Client: The target is a CpXC domain-containing protein from Dehalococcoidia, possibly just one domain of it. Its sequence: MHEIDYVSLDADAECPVCGEKLANFETKSGPGAQVTLDFREVDSFYSRCTKCKSIIEFSLKDPVKAGDREKLTVDNYQKKSVIY

The starting design is an 85-residue minibinder: SIKAMTKQQLRKVSLDDLLRKMVATNEWLRQLKKDGKTPREKELYRVLKQFRANLQIVIRENMRRNGPSKRQKAIFAAEVAAAAQ

Folding the sequences together gives this model.
């Protein structure tokens, strides 16, 4: 897929299905340049859990103004298992 | 470090995907144009400007070879105009 960019987090995130530490985050909301973005720069990103193989999507819970994005933390994103 | 796809990688991408990348990249560059950018944002801006330049080159190559649709031409023309602002 050529439509992804990578995402960097500043804190650990756990799989809500099995508890395993997640790694390797991606987004389809970026420029599609395969660059690494900060998680605060996108409304949605995801990771595949290496243990249980679930796809975990992080979606911003509440809209924020552009100037307020720097205050976001990982907990401002809802985690849920999705089927693709 | 911020590294984007190269022209060589982009030449393997379909015209529709290249046009989607140009639309998205223009939007990201518009948002990053604001004053007060951090060093990271300045680097991302520079990288995406080069990426957009490379997209235009590869899109023009593709269109010369492959006879683009009216829709594809219209999208490209709009995004070239947006890039010039």
């Amino acid at each position: 897929m050529h439509e992804i960019d990578y995402v960097s987090l500043d804190a650990d995130a756990e799989c809500p299905v099995c508890g395993e530490k997640l790694a390797n985050f991606e987004t389809k909301s970026g420029p599609g340049a395969q660059v690494t973005l900060d998680f605060r720069e996108v409304d949605s990103f995801y990771s595949r859990c290496t243990k249980c193989k679930s796809i975990i999507e992080f979606s911003l819970k509440d809209p924020v103004k552009a100037g307020d994005r720097e205050k976001l933390t990982v907990d401002n994103y809802q985690k849920k298992s999705v089927i693709y | 470090s911020i590294k984007a796809m190269t022209k060589q990688q982009l030449r393997k991408v379909s015209l529709d995907d290249l046009l989607r990348k140009m639309v998205a990249t223009n939007e990201w560059l518009r948002q990053l144009k604001k004053d007060g950018k951090t060093p990271r944002e300045k680097e991302l801006y520079r990288v995406l400007k080069q990426f957009r330049a490379n997209l235009q080159i590869v899109i023009r190559e593709n269109m010369r070879r492959n006879g683009p649709s009216k829709r594809q031409k219209a999208i490209f023309a709009a995004e070239v105009a947006a890039a010039a602002q």

Where does it sit?

Consultant: Mainly on the target's G30–Q34 loop, the following strand through L37, and nearby E41 and V42, with further contacts at H2 and E3. The binder uses its opening loop and its second and third helices. Every structure and effect here comes from computational prediction rather than measurement.

Client: Would K21→Q/A24→Y be expected to strengthen the binder's grip?

Consultant: No, it greatly weakens the predicted grip. In helix 2, Q21 still touches target G32 but loses lysine's hydrogen bonds to the backbone of H2 and G32. Y24 stays against target P31, where its ring may be too bulky. Either could be responsible, and a new contact between binder D35 and target A66 doesn't compensate.

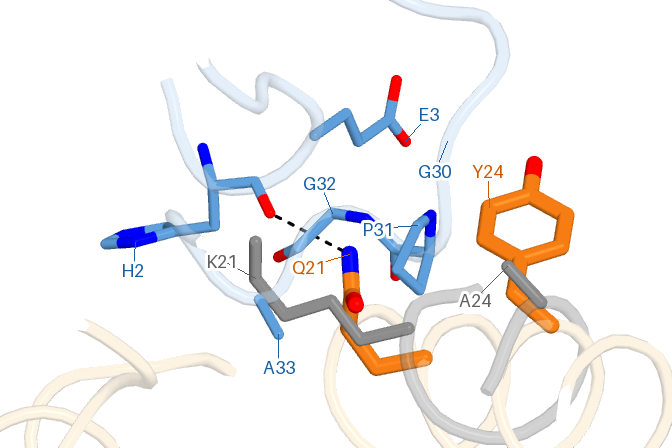
K21→Q/A24→Y near target H2, P31 and G32, with old side chains gray, new ones orange and target residues blue. Throughout, dashed lines are the polar contacts of just the one model drawn; the discussion ignores those that don't recur across predictions.

Client: Does R40→M/F51→L reduce the predicted affinity?

Consultant: Yes, sharply. In helix 3, R40 forms a salt bridge with target E41, hydrogen-bonds to the T36 backbone and touches L37, while binder F51 rests on target A33. The mutant can't be placed reliably, so blaming the loss of those contacts is only an inference.

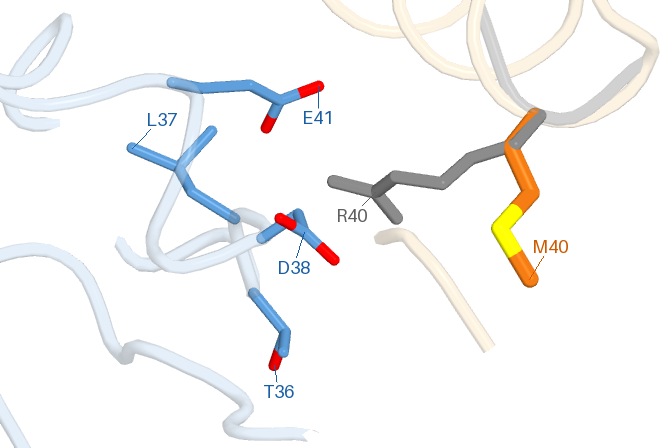
R40→M overlaid on the earlier pose, beside target T36, L37 and E41.

Client: How should A4→L/A24→V rank against the current lead, still the starting design?

Consultant: Far below it in predicted binding. L4 settles against target A33 and V24 keeps target P31, but binder I2, M5 and K21 lose their packing against target V35, A33 and G32, respectively. The added bulk may nudge these neighbours away.

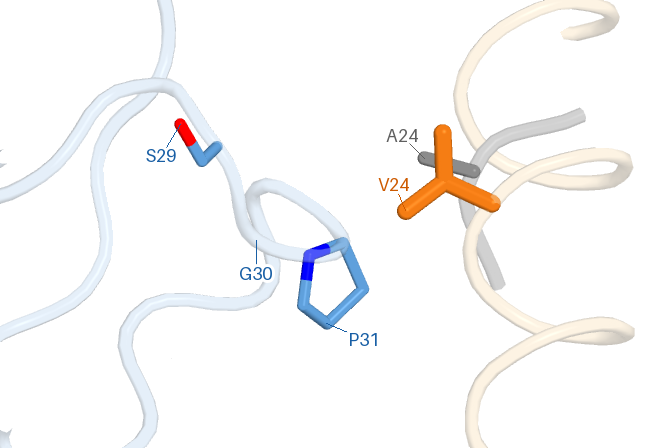
A24→V beside target S29, G30 and P31.

Client: Would K3→E/L44→A tighten the modelled grip?

Consultant: No, predicted binding is much weaker, with no dependable placement on the target. K3 only grazes the target, whereas L44 in helix 3 lies against target V35 and L37. Removing that hydrophobic contact seems the likelier cause, though the charge reversal could contribute.

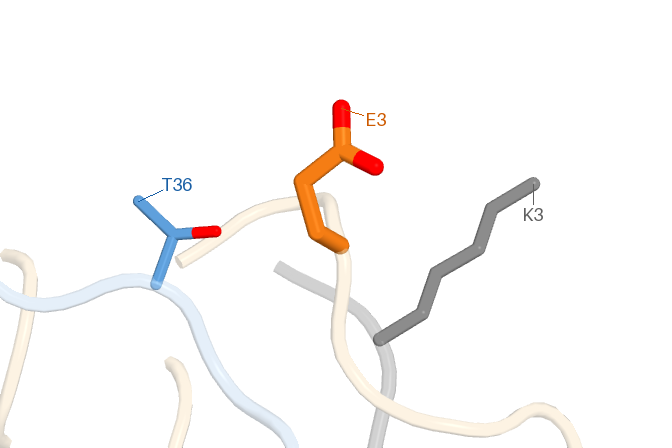
K3→E near target T36.

Client: Does D17→L/K21→R lower the computed affinity?

Consultant: Yes, it lowers it. L17 removes a negative charge near target E3 and only brushes the surface. R21 keeps the backbone hydrogen bonds to target H2 and G32 and adds contact with E3. Both look helpful, so the contacts don't explain the loss.

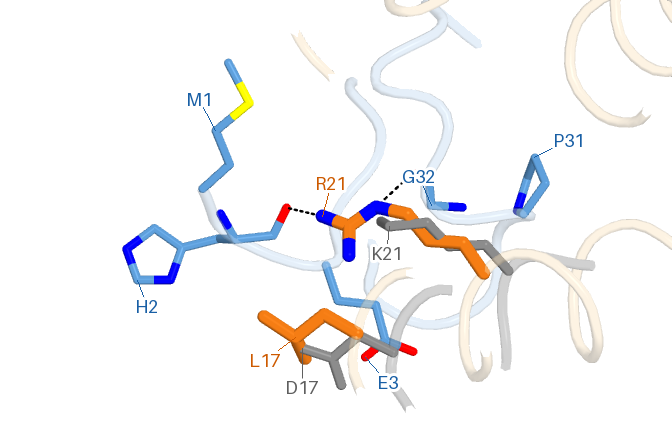
D17→L/K21→R near target H2, E3 and G32.

Client: Where does D35→Y/E79→Q rank against the current lead?

Consultant: Above it in predicted binding, so both substitutions carry forward. Binder D35 has no lasting contact, whereas Y35 reaches from helix 2 to target A66 and G67. Such small residues plausibly leave room for a ring to lie close. Binder position 79, in helix 4, stays off the interface, making tyrosine the likelier contributor, though it isn't tested alone.

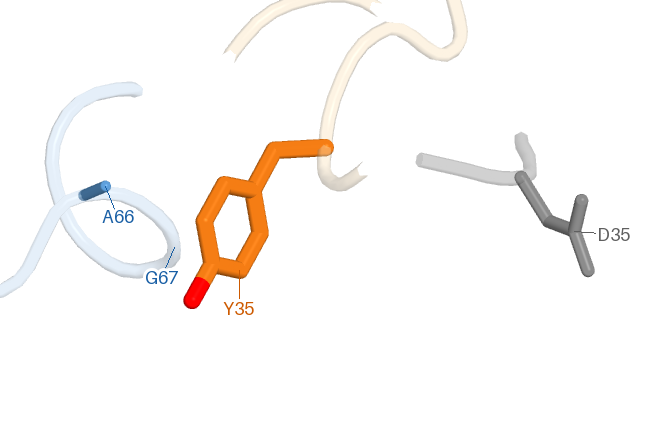
D35→Y beside target A66 and G67, with the old binder overlaid on the new pose.

Client: Would V13→H/K21→N strengthen this new lead's predicted hold?

Consultant: No, it weakens it. Binder position 13 makes no steady contact either way. In this lead, K21 touches target G32 and hydrogen-bonds to its backbone, and N21 does the same, so the contacts leave the decline unexplained.

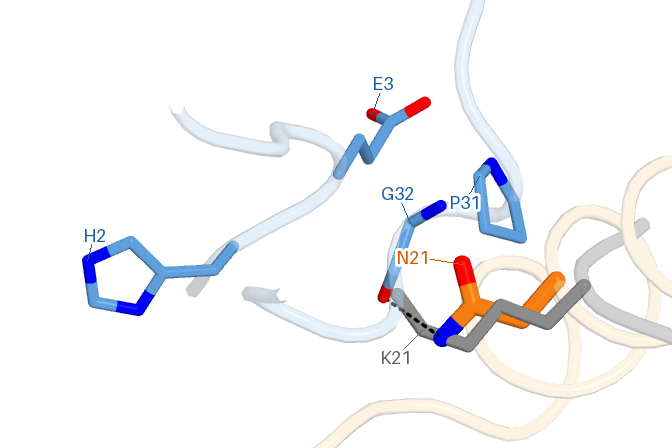
K21→N near target H2, E3, P31 and G32.

Client: Is T25→M/W28→N expected to reduce affinity?

Consultant: Yes, severely, and the mutant has no trustworthy bound position. T25 merely skims target P31, but W28 in helix 2 spans target G30, P31, L37, E41 and V42 and hydrogen-bonds to the S29 backbone. A small, polar asparagine probably can't replace that broad ring, although M25 may share the blame.

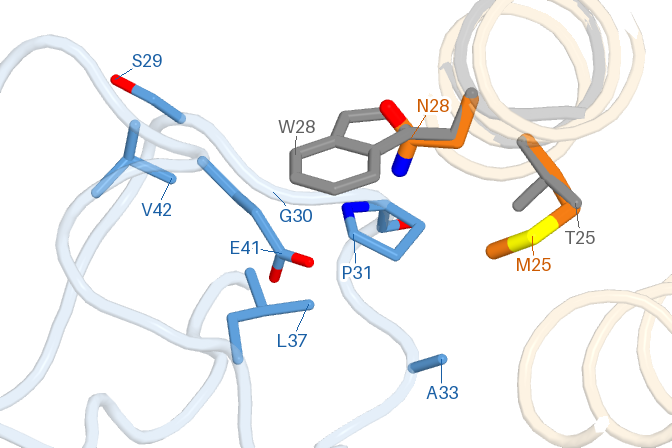
T25→M/W28→N overlaid on the earlier pose, among target S29, P31, L37, E41 and V42.

Client: How does I2→V/L48→V compare with the current lead?

Consultant: It ranks below it in predicted binding. V2 still meets target V35, and V48 target P31, but the surroundings shift. Binder A24 leaves target P31, and W28 loses its hydrogen bond to target S29. Gains elsewhere, including a hydrogen bond from binder T25 to the target's P31 backbone, don't make up for it. The shorter side chains may seat the binder differently.

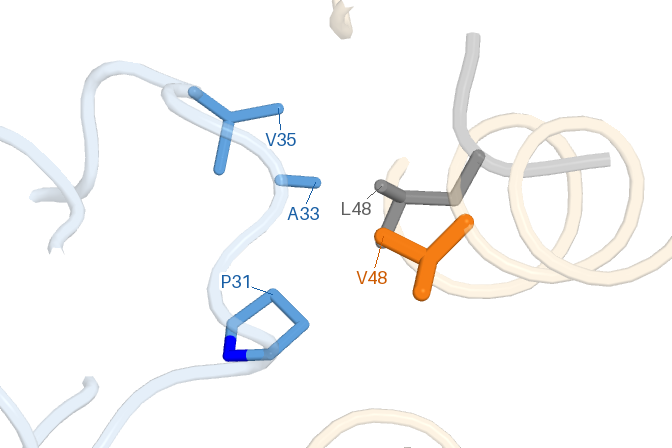
L48→V near target P31, A33 and V35.

Client: Would R40→H/E41→A improve the modelled grip?

Consultant: Yes, it strengthens predicted binding, and this mutant becomes the current lead. H40 gives up arginine's salt bridge with target E41 and rests against target L37. Meanwhile, A41 removes the binder's own glutamate from beside target E41. Less repulsion and new packing plausibly outweigh the lost bridge, but their shares can't be separated.

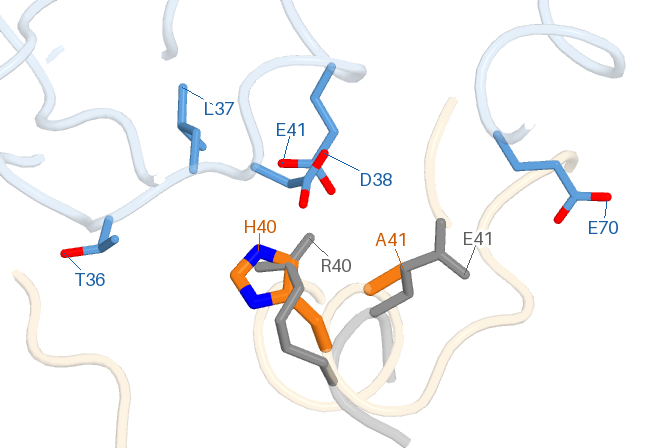
Binder R40→H/E41→A near target L37, D38 and E41.

Client: Does Q9→V/F51→W cost any predicted affinity?

Consultant: No, it stays about the same, and neither substitution is kept. V9, in helix 1, loses a faint contact with target Q34. The larger W51 covers target G32 as well as A33, while binder M5 shifts its packing from target A33 to H2. Gains and losses may cancel.

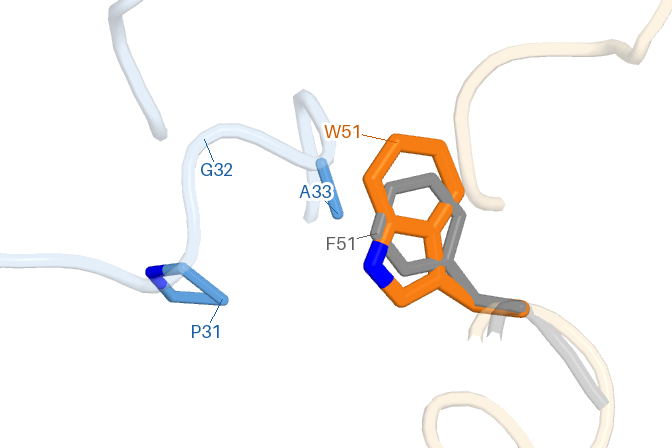
F51→W beside target P31, G32 and A33.

Client: How should Y35→F/H40→R be ranked?

Consultant: Below the current lead in predicted binding. F35 keeps the contacts with target A66 and G67. R40 loses histidine's packing against target L37 and only grazes T36, without regaining its earlier salt bridge. That points toward position 40, though tyrosine's missing hydroxyl could also matter.

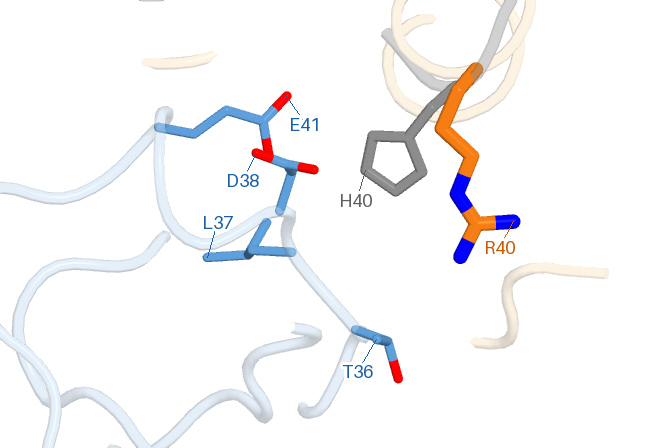
H40→R near target T36, L37 and E41.

Client: Would A24→F/Y35→E be predicted to bind more tightly?

Consultant: No, more weakly. F24 still touches target P31, while E35 keeps target A66 but loses G67. Glutamate probably covers that patch less well than a ring does. Enlarging binder A24 again accompanies a loss, though always alongside another substitution.

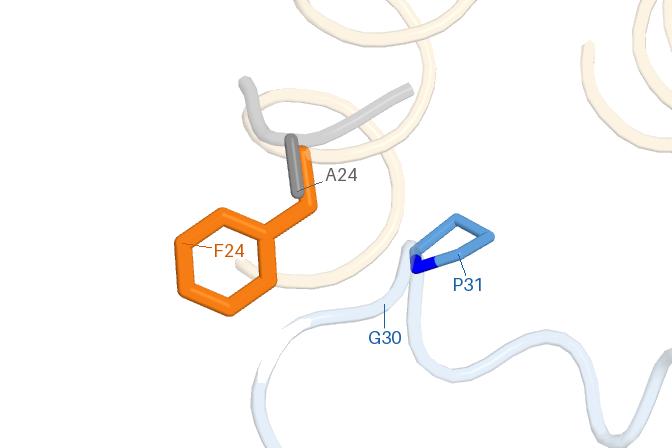
A24→F beside target G30 and P31.

Client: Does Y35→K/L44→V reduce the computed affinity?

Consultant: Yes, by a wide margin. K35 loses target G67 and brings a positive charge near target R69. The shorter V44 keeps target L37 but no longer reaches target V35. Repulsion and thinner packing may both contribute, despite a new contact between binder H40 and target D38.

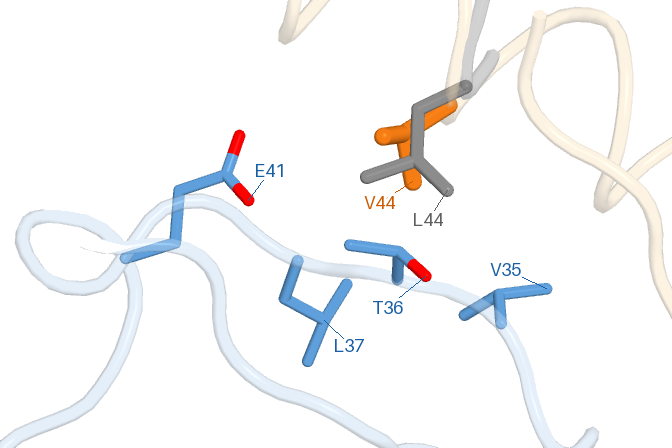
L44→V near target V35 and L37.

Client: Where does K3→V/H40→I stand against the current lead?

Consultant: Far below it in predicted binding. V3 skims target Q34 and V35 just as lysine does, but I40 loses target L37 and finds no stable partner. This suggests that hydrophobicity alone isn't enough at position 40, and that histidine's flat shape may matter.

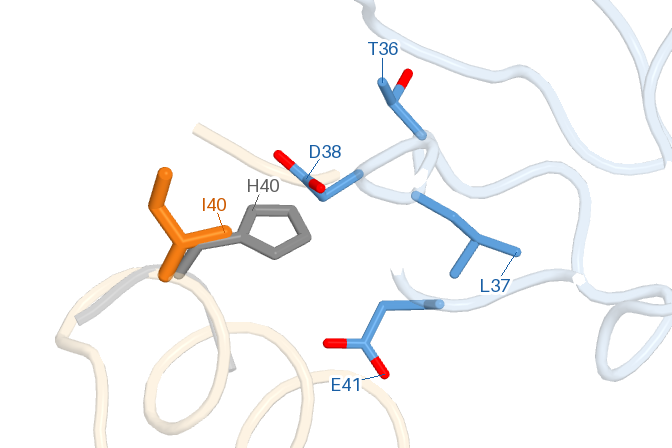
H40→I near target T36, L37 and D38.

Client: Would L32→E/Y35→L strengthen the predicted grip?

Consultant: No, it weakens it greatly. L35 leaves target A66 and G67 for target E41. Binder L32 lightly touches that same glutamate, whereas E32 makes no lasting contact, perhaps because the acids repel. An added hydrogen bond from binder T25 to the target's P31 backbone doesn't rescue the mutant.

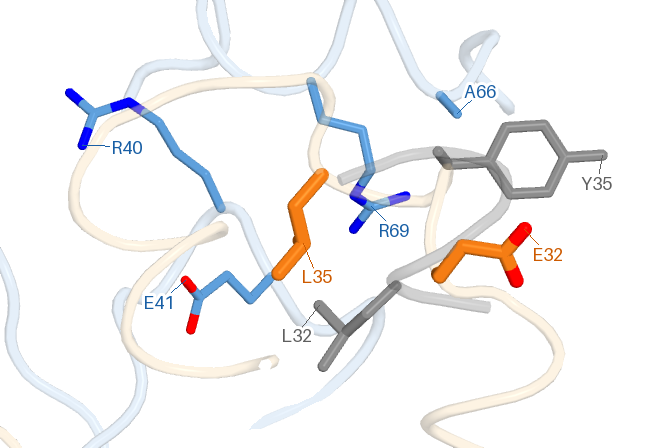
L32→E/Y35→L near target E41, A66 and R69, with the old binder overlaid on the new pose.

Client: Is D17→E/Q56→R expected to lower affinity?

Consultant: No, predicted affinity is about unchanged, and the current lead stays. The longer E17 touches target E3 but keeps two negative charges close together, possibly offsetting any benefit. Binder position 56, in helix 3, has no steady contact before or after.

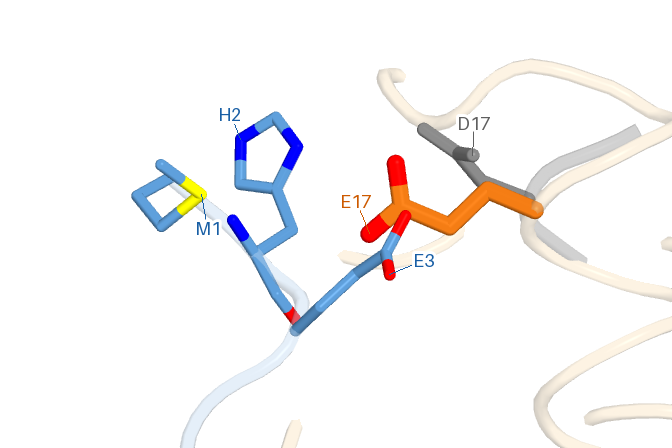
D17→E beside target M1, H2 and E3.

Client: How should K3→Y/V13→I rank?

Consultant: Level with the current lead in predicted binding, so it isn't carried forward. Y3 only brushes target Q34 and V35, as lysine does. I13 gains a contact with target H2, apparently too peripheral to make much difference.

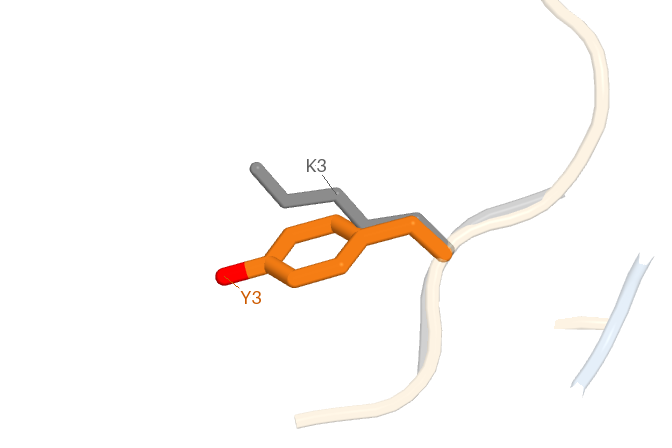
K3→Y, with no target residue near enough to be drawn.

Client: Would A4→E/Q9→L give a stronger modelled hold?

Consultant: No, a far weaker one. L9 still grazes target Q34, but E4 loses alanine's light contact with target A33 and V35. Binder I2 also leaves target V35, and M5 loses both its packing and its backbone hydrogen bond with target A33. Although binder L48 gains target V35, the opening loop seems to peel away, perhaps because a charge suits that nonpolar surface poorly.

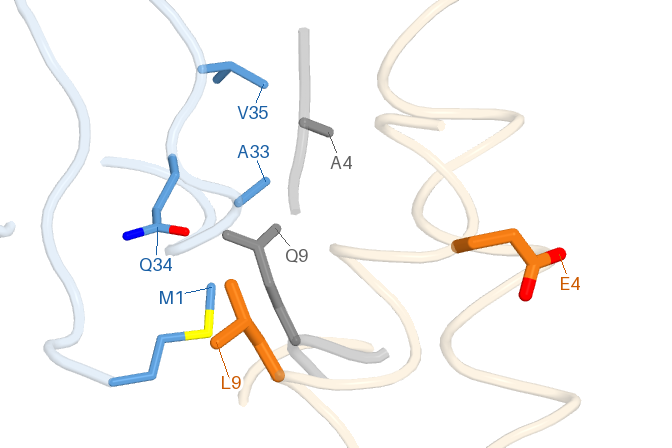
A4→E/Q9→L near target A33, Q34 and V35.

Client: Which design comes out best overall?

Consultant: The one carrying D35→Y/R40→H/E41→A/E79→Q. Its predicted binding is far better than the starting design's, and its interface is modelled with confidence. Its sequence: SIKAMTKQQLRKVSLDDLLRKMVATNEWLRQLKKYGKTPHAKELYRVLKQFRANLQIVIRENMRRNGPSKRQKAIFAAQVAAAAQ

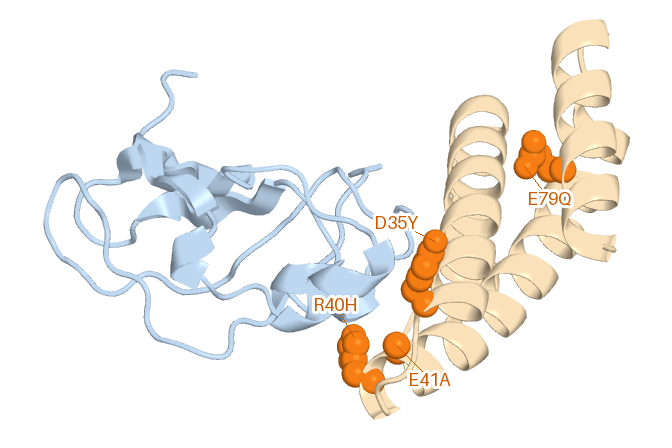
The final complex, with the target pale blue, the binder pale orange and side chains that differ from the start as orange spheres.

Client: So what does this target want from a binder?

Consultant: The predictions favor close hydrophobic and aromatic packing over its loop and strand. At the centre, binder W28 supplies a broad ring spanning target P31, L37 and their neighbours. Around it are full-length leucines, L44 against target V35 and L37 and L48 against target P31, and a small A24. An aromatic at binder position 51 covers target A33, with tryptophan apparently tolerated. Tyrosine at 35 extends the interface to target A66 and G67, while histidine at 40 meets target L37, with an uncharged alanine at 41.

They also favor holding on to the target's backbone, through hydrogen bonds from binder M5 to A33, K21 to G32 and W28 to S29. I2 and a small A4 appear to keep the opening loop seated.

The changes to avoid are shrinking binder W28, L44 or L48, enlarging A4 or A24, replacing K21, Y35 or H40, and placing like charges near target E41 or R69. Because the substitutions all come in pairs, each preference for a single position remains an inference.